# Fitting a minibinder to a YopX domain

An aspartate sits on a strand of our target, a YopX domain-containing protein from Capnocytophaga, offering both a negative charge and a backbone open to hydrogen bonding. Our starting design, a 66-residue minibinder, runs a loop past it and lays a helix and a strand against the surrounding surface.

Target sequence: MSIINKIWKTEEKKLPCTNCIVFGNDNVIILDFVTYYESNTKKSSAEISPLCDTTISSILKYNPCENWVWVDIWNELIADGKQKFVCGEGSYGNEGFVACEDLEGNLIWGMFFDQTNPIAELKIIDNILIGITEHRESQIEINLKDITDIKFIIYDRD

Starting binder: ESRRRRPKLNGAEIKFVKSLVSFFRSKFGSPSAFVFQVDDEVYLFLKVRKKGRVLFIIIPISREER

All structures and outcomes here are computed predictions, and none has been confirmed by experiment. Each round makes one or more swaps in the parent sequence, the best binder so far, and is judged against it.

## Round 1: Pro31→Leu

Binder Pro31, on the first strand, has no steady contact with the target. What does leucine do there?

Result: The modelled interaction gets much stronger, and Leu31 joins the parent sequence. It only grazes target Asp32, Val34 and Tyr36, which hardly explains so large a gain. Removing proline's backbone constraint may let the strand settle better.

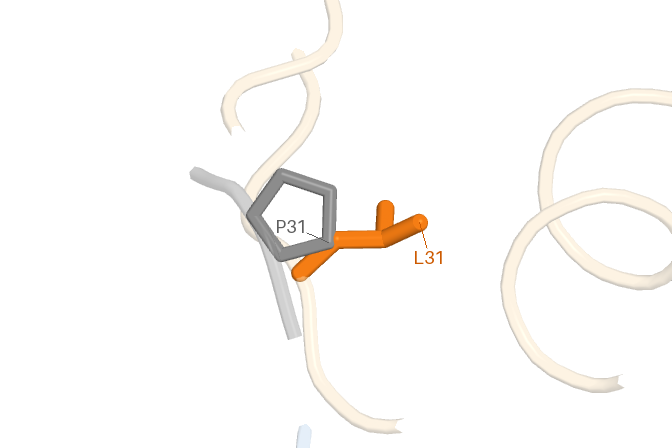
Pro31→Leu, with the old side chain gray and the new one orange; target residues, blue in close-ups, are too distant to appear here. Each close-up shows one of several predicted models, with close polar atoms joined by dashes; the text goes by what most predictions agree on, which may be fewer bonds.

## Round 2: Arg25→Lys

On the binder's helix, Arg25 forms a salt bridge with target Asp32 and rests against target Val34. How does lysine compare?

Result: This variant is predicted to bind much more weakly and is dropped. Lys25 keeps the salt bridge but loses Val34, and new contacts from binder Arg49 to target Tyr36 and Glu47 do not compensate. Arginine's longer reach and flat tip probably let it pair charges and pack at once.

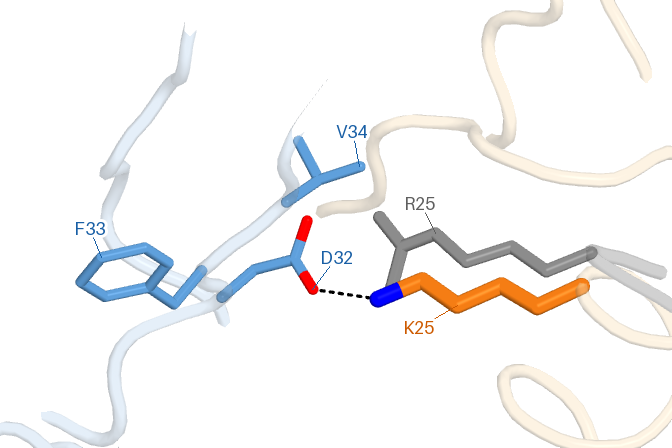
Arg25→Lys beside target Asp32, Phe33 and Val34.

## Round 3: Arg3→Lys

Arg3, in the binder's opening loop, makes no lasting target contact. What happens when it becomes lysine?

Result: Predicted binding is essentially unchanged, so the parent sequence stays. Lys3 also finds no partner, which suggests that this position lies outside the working interface.

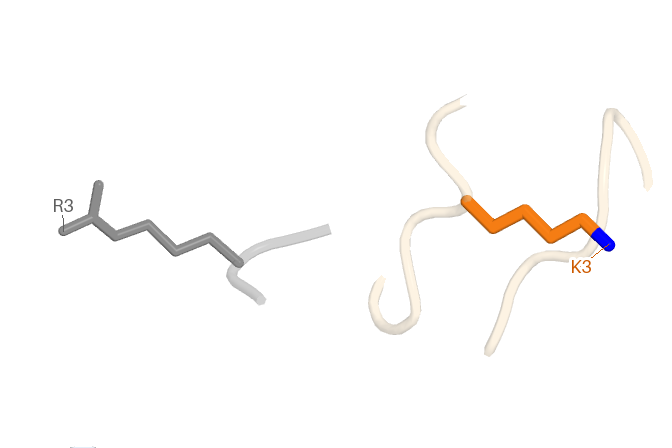
Arg3→Lys, with the old binder laid onto the new pose and no target residue near enough to draw.

## Round 4: Arg6→Phe and Phe34→Tyr

Binder loop residue Arg6 lies against target Ile29, Pro50, Cys52 and Asp53, forming a salt bridge with the aspartate. Phe34, on the binder's first strand, brushes target Pro50 and Leu51. What comes of swapping both?

Result: The modelled interaction gets much weaker, and neither swap is kept. Phe6 touches Pro50 and Cys52 but loses Ile29 and Asp53, while Tyr34 leans on Leu51. Binder Pro7 loses its backbone hydrogen bond to Asp53, and binder Val35 stops packing against Leu51. The missing salt bridge is a plausible cause, though the swaps cannot be judged separately.

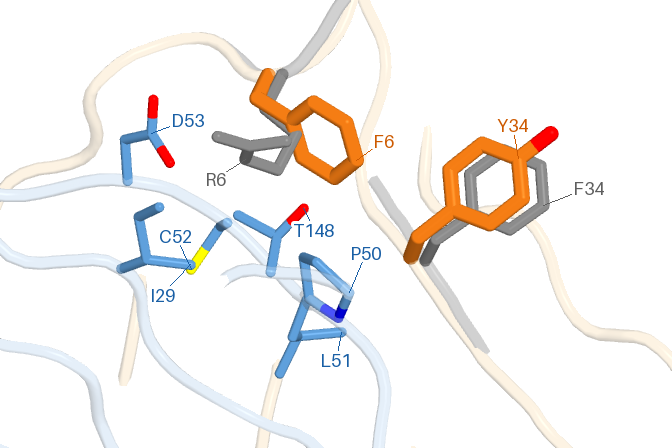
Arg6→Phe and Phe34→Tyr with target Ile29, Pro50 through Asp53, and Thr148.

## Round 5: Ala12→Arg

Ala12, early in the binder's helix, sits against target Tyr62. How does a long, charged side chain fare here?

Result: The modelled interaction holds about level, and the parent sequence keeps alanine. Arg12 meets the same tyrosine, so its extra length and charge appear to add little.

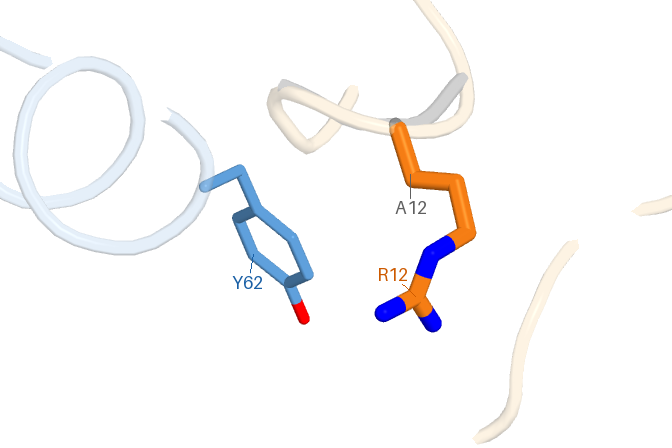
Ala12→Arg next to target Tyr62.

## Round 6: Lys18→Val

From the binder's helix, Lys18 hydrogen bonds to target Thr18. What does valine change?

Result: The design is predicted to bind much more weakly and is set aside. Val18 merely skims target Leu51, and binder Ile14 trades target Cys52 for Ile30. Valine's short, nonpolar side chain cannot make the hydrogen bond, a likely source of the loss.

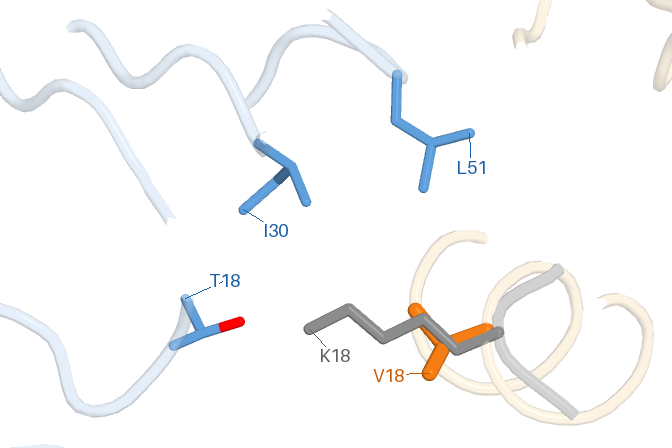
Lys18→Val with target Thr18, Ile30 and Leu51.

## Round 7: Arg6→Lys

Binder Arg6 pairs with target Asp53 while covering target Ile29, Pro50 and Cys52. What if lysine supplies the positive charge?

Result: A much weaker modelled interaction leaves the parent sequence as it is. Lys6 touches only Asp53, without a salt bridge. Binder Pro7 loses its backbone bond to Asp53, binder Asn10 leaves target Tyr62, and binder Ile14 moves from target Cys52 to Ile30. Arginine's shape seems to help seat the whole loop.

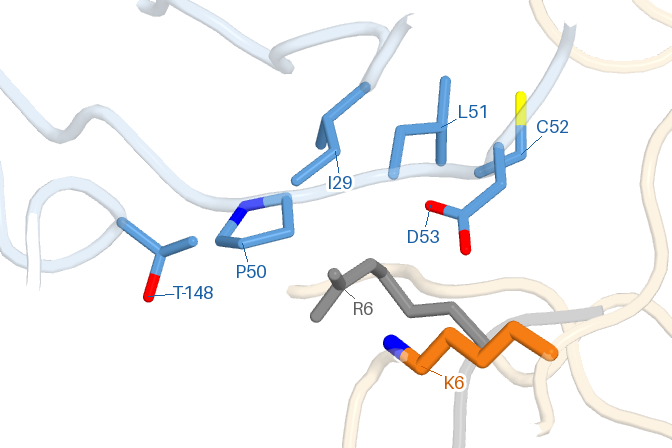
Arg6→Lys with target Ile29, Pro50 through Asp53, and Thr148.

## Round 8: Arg6→Glu

What follows from reversing the charge of binder Arg6, the salt bridge partner of target Asp53?

Result: The binder is predicted to bind more weakly, so arginine stays. Glu6 scarcely reaches Asp53, consistent with like charges repelling, and the pose shifts. The binder loses Pro7's bond to target Asp53, Asn10's contact with target Tyr62 and Val35's packing against target Leu51. Binder Ile14 and Lys15 pick up target Ile30 and Tyr62 respectively, a rearrangement that may cushion the loss.

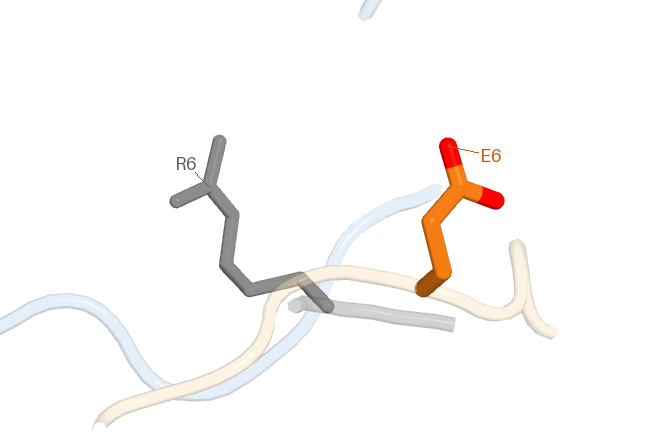
Arg6→Glu, with the old binder laid onto the new pose and no target residue within drawing range.

## Round 9: Pro7→Ala

In the binder's loop, Pro7 makes a backbone-to-backbone hydrogen bond with target Asp53. How does alanine behave in its place?

Result: The design is predicted to bind more tightly, and Ala7 enters the parent sequence. The backbone bond persists, and binder Arg6 now also reaches target Leu51. A less constrained loop may allow that arginine a closer fit.

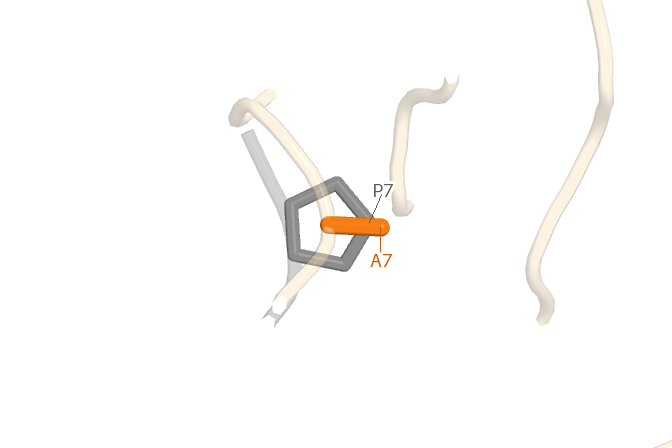
Pro7→Ala, with no target residue close enough to show.

## Round 10: Lys8→Thr

Next along the binder's loop, Lys8 rests against target Asp53. What is the effect of threonine?

Result: Predicted binding stays about the same, and the swap is not carried forward. Thr8 still touches Asp53, while binder Ile14 adds target Ile30. This contact apparently needs no positive charge.

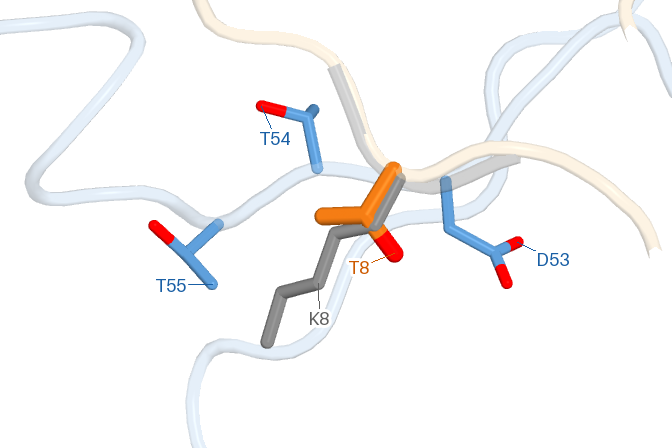
Lys8→Thr beside target Asp53, Thr54 and Thr55.

## Round 11: Ser32→Gly and Val35→Ala

On the binder's first strand, Ser32 lightly touches target Asp32, Tyr36 and Glu47. Binder Val35 bonds to the backbone of target Leu51 and packs against it and Cys52. What happens when both residues shrink?

Result: The modelled interaction gets stronger, and both swaps join the parent sequence. The Gly32 backbone hydrogen bonds to Glu47, while Ala35 keeps the Leu51 bond but gives up the packing. Binder Leu31 now rests on Tyr36, and binder Lys47 forms a salt bridge with target Glu47. Smaller residues may let the strand lie closer, but neither swap can take sole credit.

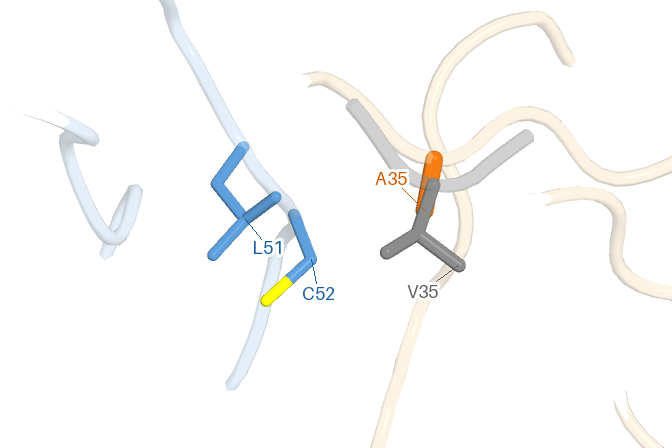
Val35→Ala with target Leu51 and Cys52.

## Round 12: Lys27→Val

Lys27, on the binder's helix, has no regular partner on the target. What does valine do here?

Result: The variant is predicted to bind much more weakly and is discarded. Val27 has no steady contact either, and target Tyr36 exchanges binder Leu31 for binder Ser30 and Arg49. These contacts do not explain the size of the drop. Valine branches close to the backbone and suits helices poorly, which may contribute.

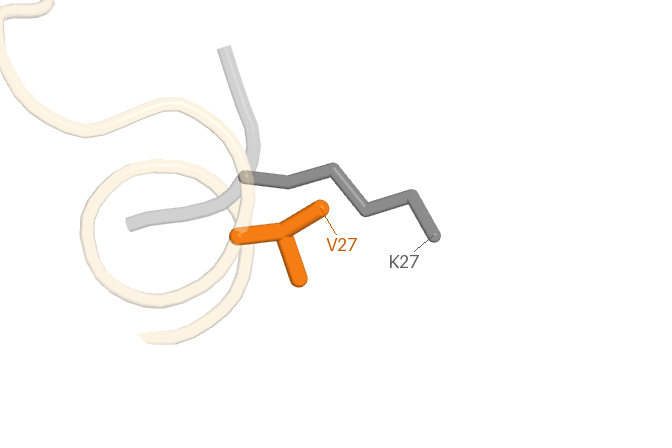
Lys27→Val, with no target residue near enough to draw.

## Round 13: Arg25→Lys

Binder Arg25 still pairs with target Asp32 and lies against target Val34. How does lysine fare in the updated parent sequence?

Result: Again the modelled interaction gets much weaker, and arginine remains. Lys25 holds the salt bridge without the Val34 packing, and binder Lys47 loses its bridge to target Glu47. The repeat suggests that charge alone is insufficient here.

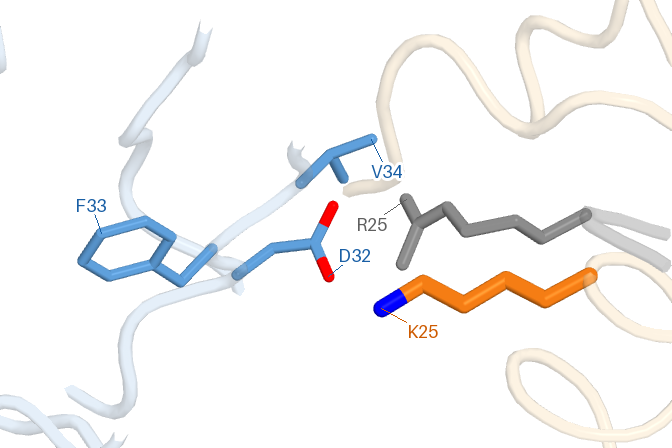
Arg25→Lys with target Asp32, Phe33 and Val34.

## Round 14: Arg6→His and Lys8→Ala

Binder Arg6 now spans target Ile29 and Pro50 through Asp53, and binder Lys8 also touches Asp53. What do histidine and alanine make of this patch?

Result: Predicted binding is much weaker, so both swaps are dropped. His6 bonds to the Pro50 backbone and contacts Pro50 and Leu51, while Ala8 grazes Asp53. Binder Arg3 steps in against Ile29 and Pro50 and takes over the Asp53 salt bridge. However, binder Leu31 leaves target Tyr36, and binder Lys47 loses its bridge to target Glu47. An arginine arriving from elsewhere seems a poor substitute, though either swap could contribute.

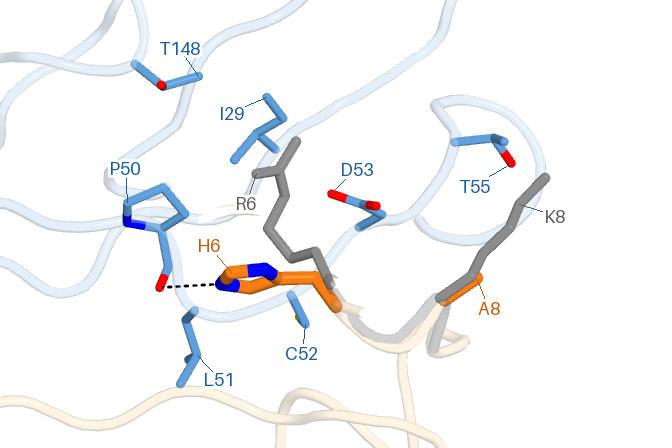
Arg6→His and Lys8→Ala with target Ile29, Pro50 through Asp53, Thr55 and Thr148.

## Round 15: Lys18→Leu

Binder Lys18 offers a hydrogen bond to target Thr18. How does leucine compare?

Result: The modelled interaction gets weaker, and lysine is retained. Leu18 only brushes target Thr18 and Leu51. Binder Ser30 replaces Leu31 against target Tyr36 and bonds to the backbone of target Thr35, while binder Lys47 loses its bridge to target Glu47. As with valine, the missing polar tip probably matters.

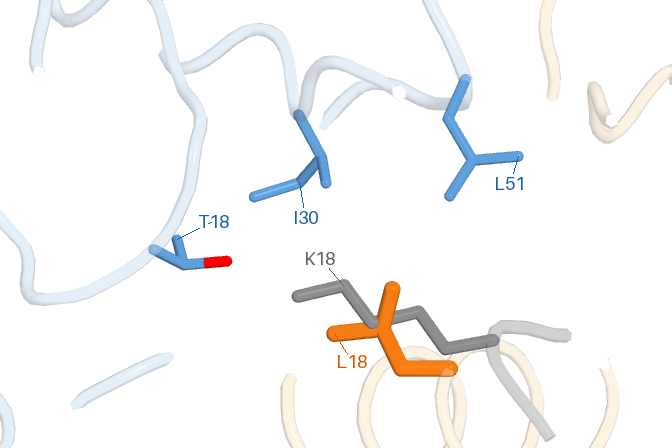
Lys18→Leu near target Thr18, Ile30 and Leu51.

## Round 16: Arg6→Asn

Binder Arg6 combines broad packing with its salt bridge to target Asp53. What does a small, neutral amide do instead?

Result: This binder is predicted to bind much more weakly and is not kept. Asn6 hydrogen bonds to Asp53 and touches target Cys52, but misses target Ile29, Pro50 and Leu51. Binder Leu31 leaves target Tyr36, and binder Lys47 loses its bridge to target Glu47. Asparagine likely lacks both the reach and the charge this patch favors.

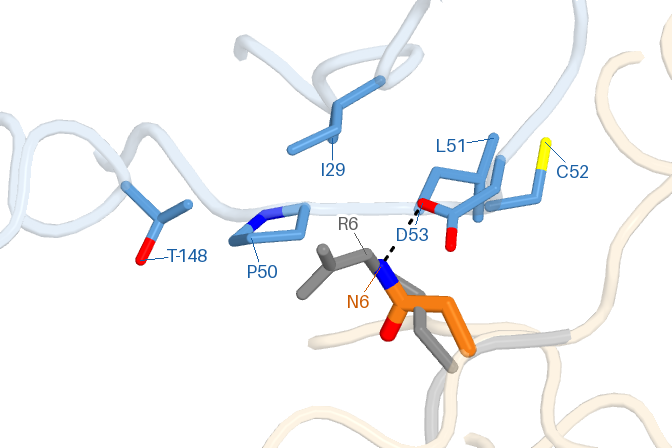
Arg6→Asn with target Ile29, Pro50 through Asp53, and Thr148.

## Round 17: Gly11→Ala and Arg25→Lys

In the binder's helix, the Gly11 backbone bonds to target Ser58, while Arg25 engages target Asp32 and Val34. What happens when both change?

Result: The modelled interaction gets much weaker, and the parent sequence stands. Ala11 loses Ser58 and meets target Tyr62, which also gains binder Lys15 and loses binder Asn10. Lys25 skims target Phe33 and Val34 without a salt bridge. Since Arg25→Lys was costly alone, it could explain the drop, leaving alanine's effect unknown.

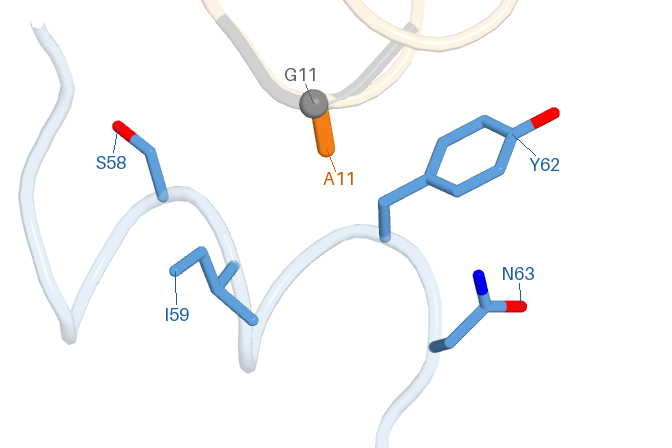
Gly11→Ala with target Ser58, Ile59, Tyr62 and Asn63.

## What this target wants

The best design comes from round 11 and carries Pro7→Ala, Pro31→Leu, Ser32→Gly and Val35→Ala. It is predicted to bind much more tightly than the start, with a confidently modelled interface.

Final binder: ESRRRRAKLNGAEIKFVKSLVSFFRSKFGSLGAFAFQVDDEVYLFLKVRKKGRVLFIIIPISREER

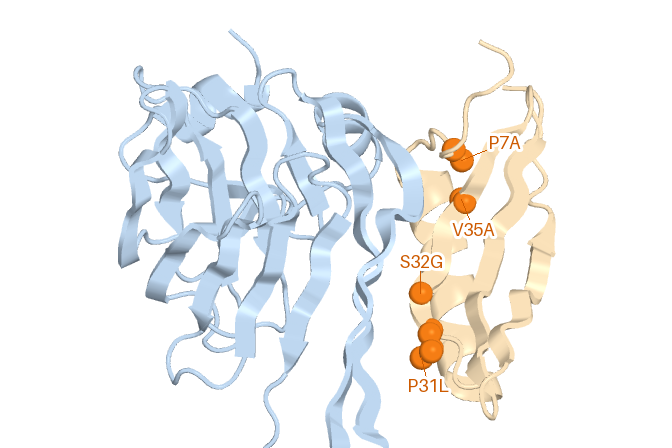
The whole final complex, with the target pale blue, the binder pale orange and side chains that differ from the start as orange spheres.

The predictions favor arginine where a target aspartate sits beside nonpolar surface: binder Arg6 at Asp53 and binder Arg25 at Asp32. On the binder's helix they also favor Lys18, which can hydrogen bond to target Thr18, and Lys27 over valine, for less clear reasons.

Backbone bonds also carry the modelled interface, joining binder Ala7 and Leu9 to target Asp53, and binder Ala35 to target Leu51. In these binder segments, the predictions prefer alanine at 7, leucine at 31, and the small pair Gly32 and Ala35. Binder positions 3, 8 and 12 each tolerate the single swap tried there.

The choices they disfavor in the binder are proline at 7 or 31, valine or leucine at 18, and every tested replacement of Arg6 or Arg25, even lysine with its matching charge.